The starting design is a 66-residue minibinder that lays a strand alongside a strand of its target, NADH dehydrogenase [ubiquinone] 1 alpha subcomplex assembly factor 3 from Hyphomicrobiales. Every structure and binding effect described here is computed, not measured.

Target sequence: MAERPSTPFLPRQVPVGGYSERFFHFAGMSHDGSLLALPSGMSAWPVESFSALTTSDLAPVIAEARAFDLLILGTGRDPAHLPERMKVALRNAGIRFELMPTPAAASTYNILLGEGRPVAAALIAF

Starting design: GEYYFFQSRKELREWRREMAKKIGKKVFEEFKKIAKEEAKKKKGISESLAYMFVLQSLIDRYLEER

In silico complex, binder last:
Amino acid sequence: MAERPSTPFLPRQVPVGGYSERFFHFAGMSHDGSLLALPSGMSAWPVESFSALTTSDLAPVIAEARAFDLLILGTGRDPAHLPERMKVALRNAGIRFELMPTPAAASTYNILLGEGRPVAAALIAF
Amino acid sequence: GEYYFFQSRKELREWRREMAKKIGKKVFEEFKKIAKEEAKKKKGISESLAYMFVLQSLIDRYLEER
């Protein structure tokens, strides 16, 4: 089984309501730091910033590749580019993905989730 | 800063209308042109949704930098 950063906060995906300072707010909870919203649930993503992202940090997402058809990757405050080796890792896993700043990424995830799209989100805190 | 994340296309459209008033027509029209071009490059979501989120990102950045 692919390694995940922690036990999920919730056993299912929920919309992310907002963000203040360093906290994502969802389902009456507040989470300090980056967030994974995977088909298996909502969990911590121990990635400090987009510039600190490594290919191994994508392992939890890749582990669930068969359960969603689009990854929304929130890059923090600013737009960012994904290094080629990470794009290759996602493509080799059959994962389609879109990058956008985290606020837009969270909104995109919420909307697609509410419309029944099998979606995953990986949101860098900023 | 504080962010509310939209949960429907209707909320996005309403927010866009408010932002057009707040940032002025010239700036808003320029951001629309950029968002239209960038939305064509997105592959996993509809072009109209991509347009709205690219436009949101441009406006959010503009307001934060001022």

The binder's Tyr3 and Phe5 pair through their backbones with the target's Tyr19 and Gly17. Its first and third helices meet the target's helical stretch from Pro103 to Glu115, and its loop from Lys42 to Ile45 lies by the target's Glu98. Each new design is compared with the template, the best design up to that point.

## F6Y

Would swapping the template for the F6Y design improve predicted binding? No, it is a setback. The binder's Phe6, in the loop after the strand, rests against the target's Ser107 and hydrogen-bonds through its backbone to Ser107 and Asn110. Tyrosine keeps all of this, and its added hydroxyl finds no partner on the target. The contacts do not explain the decline. Phe6 stays.

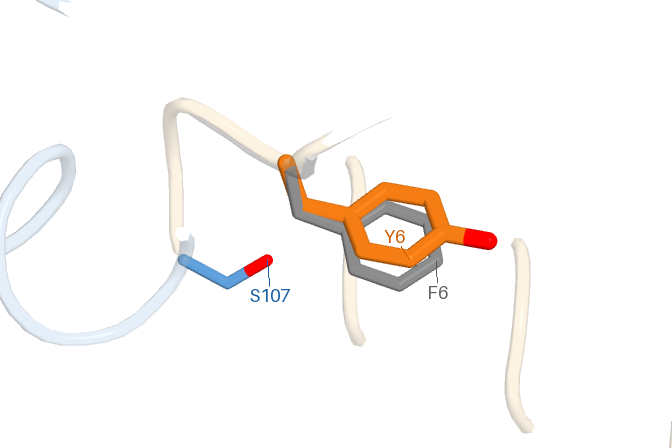
F6Y beside the target's Ser107, with the old side chain in gray, the new one in orange and target residues in blue. Here and below, any dashes link polar atoms that lie close in one sampled model; a bond that most other predictions lack is treated as absent in the text.

## R9H

How does the R9H design rank against the template in predicted binding? Below it. Arg9, in the binder's first helix, forms a salt bridge with the target's Glu115. Histidine hydrogen-bonds to that glutamate and touches the target's Ile111, but it is shorter and mostly uncharged. The new contacts probably cannot replace the charge pairing, and Arg9 is kept.

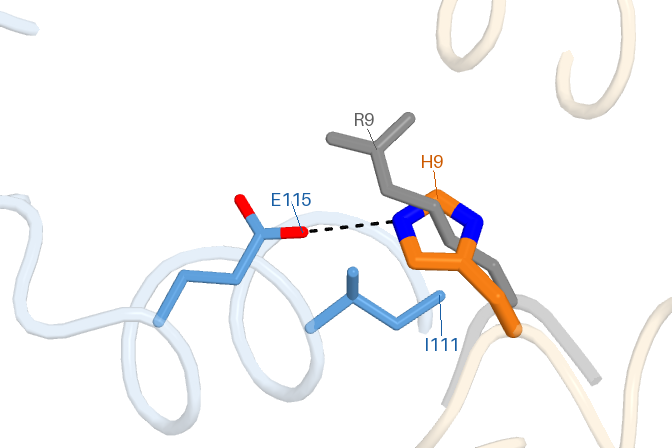
R9H with the target's Ile111 and Glu115.

## F53L

In the model, does F53L tighten or loosen the complex? It tightens it. Phe53, in the binder's third helix, lies across the target's Ala104, Ser107, Thr108 and Ile111, whereas leucine meets only Thr108. Since less contact does better, the ring may be too bulky for this partly polar helical face. F53L enters the template.

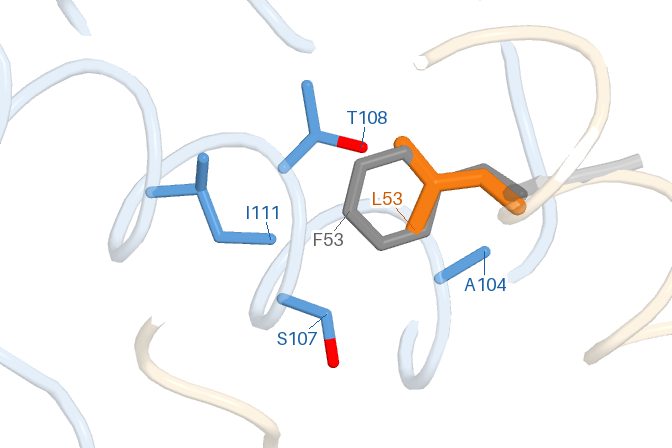
F53L with the target's Ala104, Ser107, Thr108 and Ile111.

## S57D

Should S57D go forward for affinity maturation? It is optional, as predicted binding seems unaffected. Ser57, a turn further along the binder's third helix, only grazes the target's Pro101 and Ala104. Aspartate forms a salt bridge with the target's Arg77, which also gains contacts with the binder's Tyr3 and Arg61. The cost of stripping water from the charges may cancel the benefit. The template keeps Ser57.

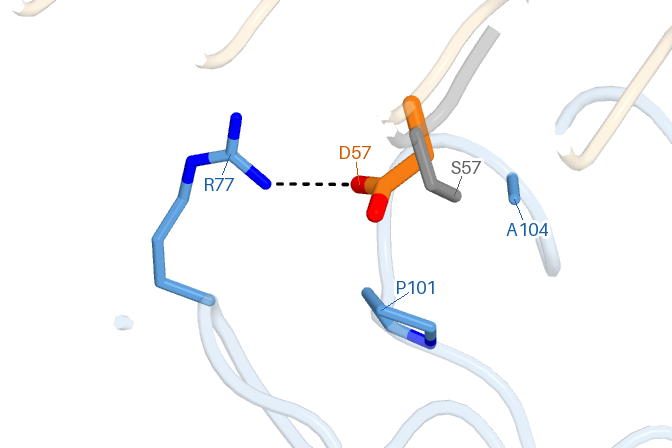
S57D with the target's Arg77, Pro101 and Ala104.

## I45A

Is the I45A design predicted to be a better, worse or equivalent binder? A worse one. The binder's Ile45 sits against the target's Thr108, while alanine merely brushes the target's Arg117. The surrounding loop suffers too: Lys42 and Lys43 lose contacts with the target's Glu98, and Gly44 loses its hydrogen bond to Arg117. The larger hydrophobic side chain seems to hold this loop in place, and it is retained.

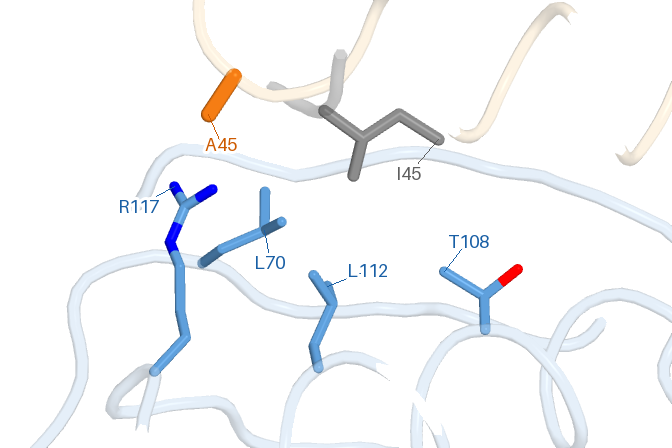
I45A with the target's Leu70, Thr108, Leu112 and Arg117.

## Y3H and L12I

Is predicted binding preserved with Y3H and L12I together? No, it is reduced. On the binder's strand, Tyr3 nestles against the target's Tyr19, Pro103 and Phe126. The smaller histidine keeps the backbone pairing but loses Pro103. In the first helix, Ile12 touches the target's Ile111 just as Leu12 does. The lost ring contact is a plausible cause, though neither substitution is tested alone. Both are dropped.

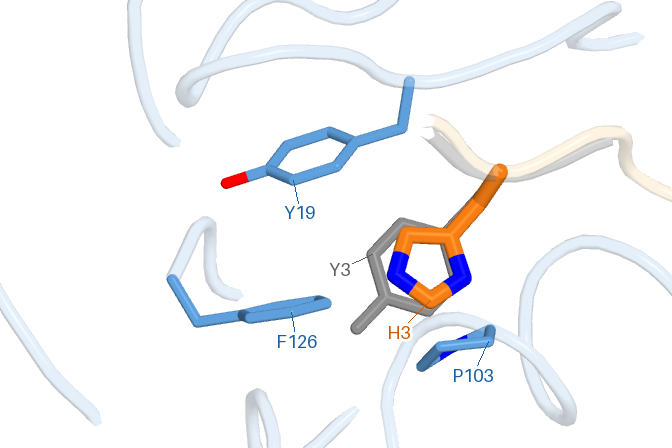
Y3H with the target's Tyr19, Pro103 and Phe126.

## L53T

Would replacing the template with the L53T design improve predicted binding? Yes, it is an improvement. The binder's Leu53 presses on the target's Thr108, while threonine only skims Met100, Ala104 and Thr108. Its neighbours engage instead: the binder's Gln56 hydrogen-bonds to the target's Ser107, Ser57 meets Pro101, and Arg61 meets Arg77. As with the step from phenylalanine to leucine, a smaller side chain may let the helix settle better. Thr53 is carried forward.

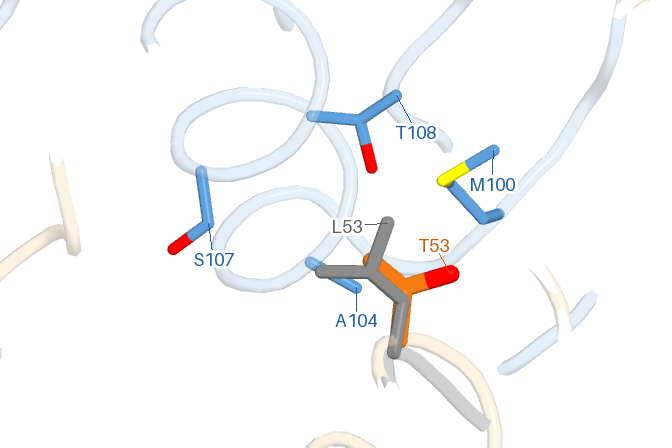
L53T with the target's Met100, Ala104, Ser107 and Thr108.

## Q7E and K42E

Where does the design with Q7E and K42E rank in predicted binding? Far below the template. At the binder's loop position 7, glutamate keeps glutamine's contacts with the target's Pro15 and Asn110 but adds a charge. Lys42 lies against the target's Glu98 and Met100 and hydrogen-bonds to the Leu99 backbone. Glu42 gives up these contacts and puts a negative charge near Glu98, and the binder's Gly44 loses its bond to Arg117. Repulsion probably contributes, but the two substitutions cannot be separated. Neither is kept.

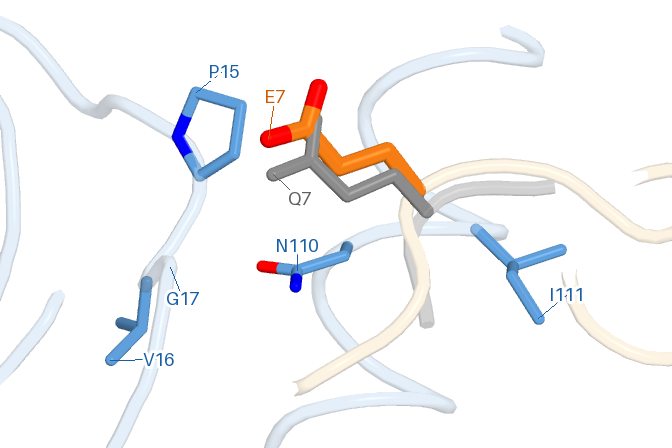
Q7E with the target's Pro15, Val16, Gly17, Asn110 and Ile111.

## Q7M

Does Q7M alone tighten or loosen the modelled complex? It loosens it greatly. The binder's Gln7 fits against the target's Pro15 and Asn110. With methionine, the binder cannot be placed reliably, so there are no new contacts to read. Methionine is of similar length but lacks the polar amide, which suggests that this spot depends on more than size. Gln7 remains.

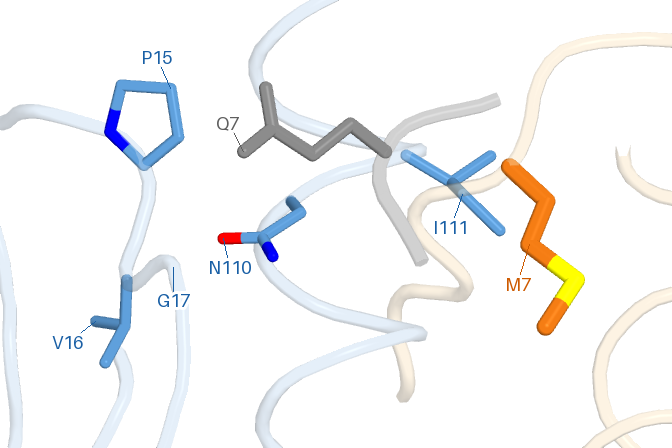
Q7M, laid onto the earlier design's pose, with the target's Pro15, Val16, Gly17, Asn110 and Ile111.

## S46D and V54L

Do S46D and V54L together belong in a matured binder? Yes, they seem to boost predicted binding. The binder's loop position 46 makes no lasting target contact as serine or aspartate. In the third helix, Leu54 reaches the target's Met100, which the shorter valine does not. The binder's Ile45 gains contact with Glu98 and Met100, and Leu49 with Thr108, while Phe6 eases off Ser107. The loop and helix may be better seated, but the credit belongs to the pair. Both join the template.

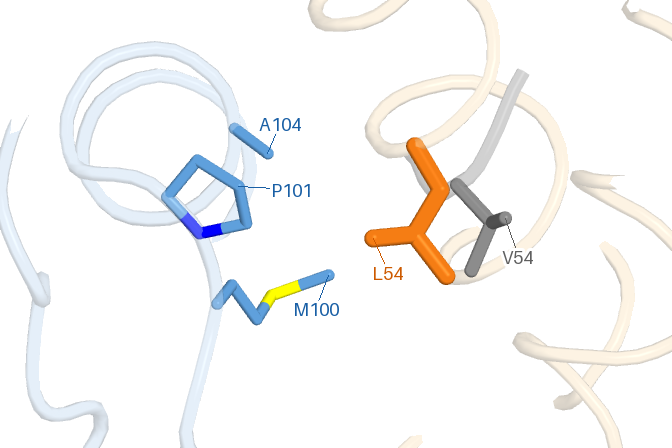
V54L with the target's Met100, Pro101 and Ala104.

## K42H

Does K42H make a better, worse or equivalent binder in the model? An equivalent one. The binder's Lys42 leans on the target's Glu98 and hydrogen-bonds to the Leu99 backbone. Histidine bonds to Glu98 instead and also touches Met100, while the binder's Ile45 loses contact with Glu98. The exchange appears even, suggesting that a full positive charge is not required here. Lys42 stays.

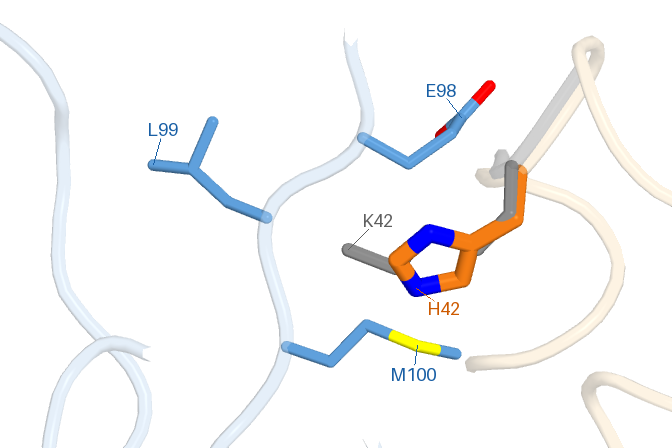
K42H with the target's Glu98, Leu99 and Met100.

## L54D

Does predicted binding survive L54D? Yes, it is essentially preserved. Aspartate gives up the contact between the binder's Leu54 and the target's Met100. The binder's Ile45 also loses Met100, Leu49 loses Thr108, and Lys42 trades its bond to Leu99 for contact with Met100, while Phe6 returns to Ser107. Leucine's hydrophobic contact thus looks dispensable, and may not be why S46D with V54L helps. The template keeps Leu54.

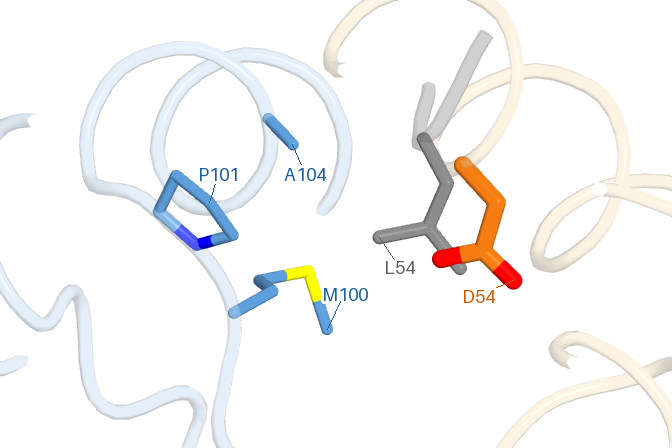
L54D with the target's Met100, Pro101 and Ala104.

## Q7M on the updated template

Would Q7M improve predicted binding now that the template carries Asp46 and Leu54? No, it is a large setback. The binder's Gln7 still rests against the target's Pro15 and Asn110, and methionine again leaves the model without a trustworthy placement. The repeat supports the inference that glutamine's amide matters here, so Gln7 is kept.

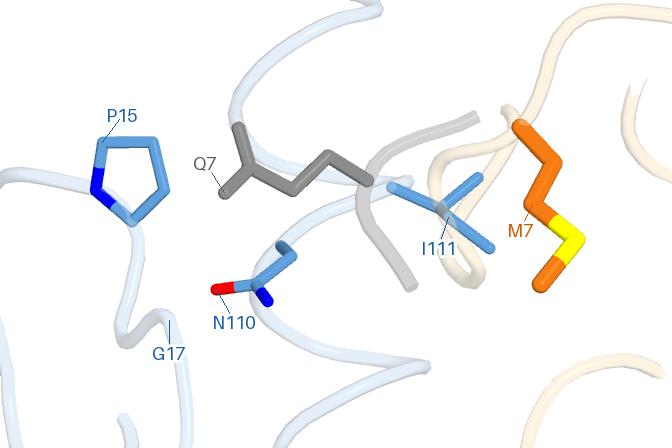
Q7M, laid onto the earlier design's pose, with the target's Pro15, Gly17, Asn110 and Ile111.

## S8T and R16L

How does the design with S8T and R16L rank in predicted binding? Above the template. The binder's position 8, just before the first helix, only grazes the target's Ile111 as either serine or threonine. Position 16, within that helix, has no persistent target contact as arginine or leucine. The contacts do not account for the gain, which might come from the binder's own fold. Both substitutions are adopted.

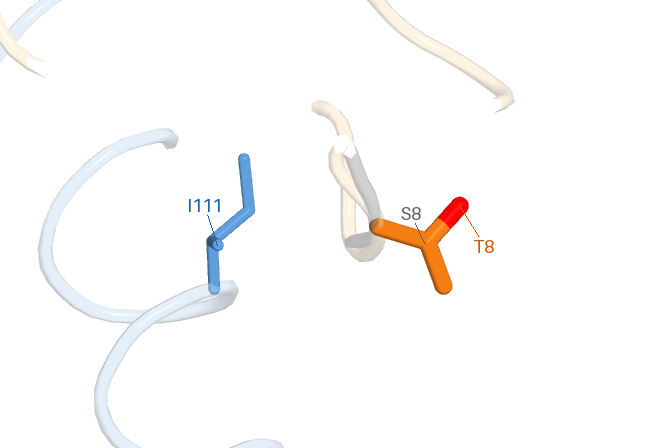
S8T with the target's Ile111.

## K42I

Is the modelled complex tighter or looser with K42I? Neither, it is about the same. Isoleucine at this binder loop position still lies against the target's Glu98 but cannot make lysine's hydrogen bond to the Leu99 backbone. The binder's Ile45 picks up contact with the target's Leu70. Together with the histidine result, this suggests that neither that bond nor the positive charge is essential. The template is unchanged.

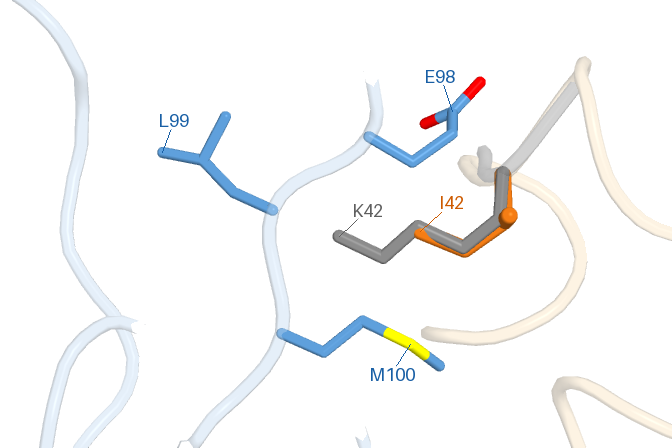
K42I with the target's Glu98, Leu99 and Met100.

## Y3V and L12W

Are Y3V and L12W worth taking forward together? No, they seem to undermine predicted binding severely. The binder's Val3 keeps the backbone pairing and the contact with the target's Phe126, but loses tyrosine's packing against Tyr19 and Pro103. Where Leu12 only brushes the target's Ile111, tryptophan spreads over Ala104, Ser107 and Ile111. Among other shifts, the binder's Lys42 gains a salt bridge to Glu98, while Ile45 loses Glu98 and Thr108, and Thr53 loses Ser107. The missing ring, crowding by tryptophan or both could be responsible. Neither substitution is kept.

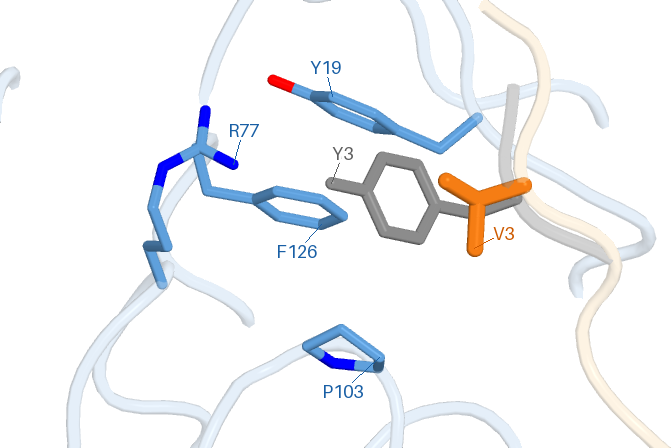
Y3V with the target's Tyr19, Arg77, Pro103 and Phe126.

## What this target wants

The best design overall carries S8T, R16L, S46D, F53T and V54L. Its predicted binding is far better than that of the starting design, and its interface is modelled with confidence.

Final design: GEYYFFQTRKELREWLREMAKKIGKKVFEEFKKIAKEEAKKKKGIDESLAYMTLLQSLIDRYLEER

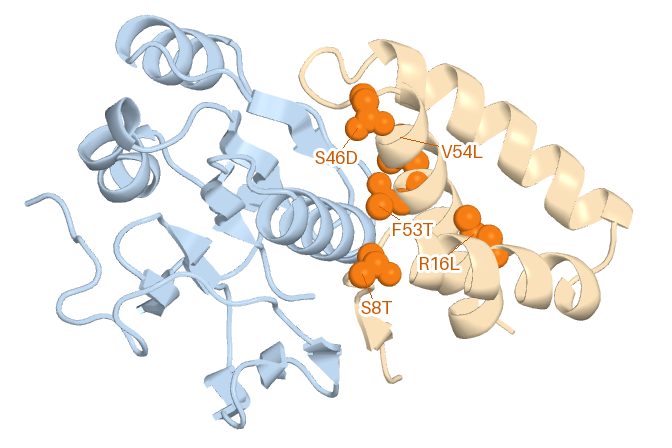
The whole final complex, with the target in pale blue, the binder in pale orange and side chains that differ from the start as orange spheres.

The predictions favor a binder strand paired with the target's Gly17 and Tyr19 and carrying aromatic rings at positions 3 and 5, although Phe5 is never varied and Tyr3 changes only alongside position 12. They also favor phenylalanine over tyrosine at 6, glutamine at 7, arginine at 9 to pair with the target's Glu115, and a substantial hydrophobic side chain at 45.

Against the target's Ala104, Ser107 and Thr108, binder position 53 does best with a small residue. In the final model, Thr53 hydrogen-bonds to Thr108 and Gln56 to Ser107, while the binder's Arg61 and Glu64 form salt bridges with the target's Asp78 and Arg77, respectively. Binder positions 42, 54 and 57 tolerate some variety.

The predictions argue against methionine at 7, alanine at 45 and a bulky ring at 53. With less certainty, because these changes come in pairs, they also discourage glutamate at 7 or 42, a smaller residue at 3, and isoleucine or tryptophan at 12.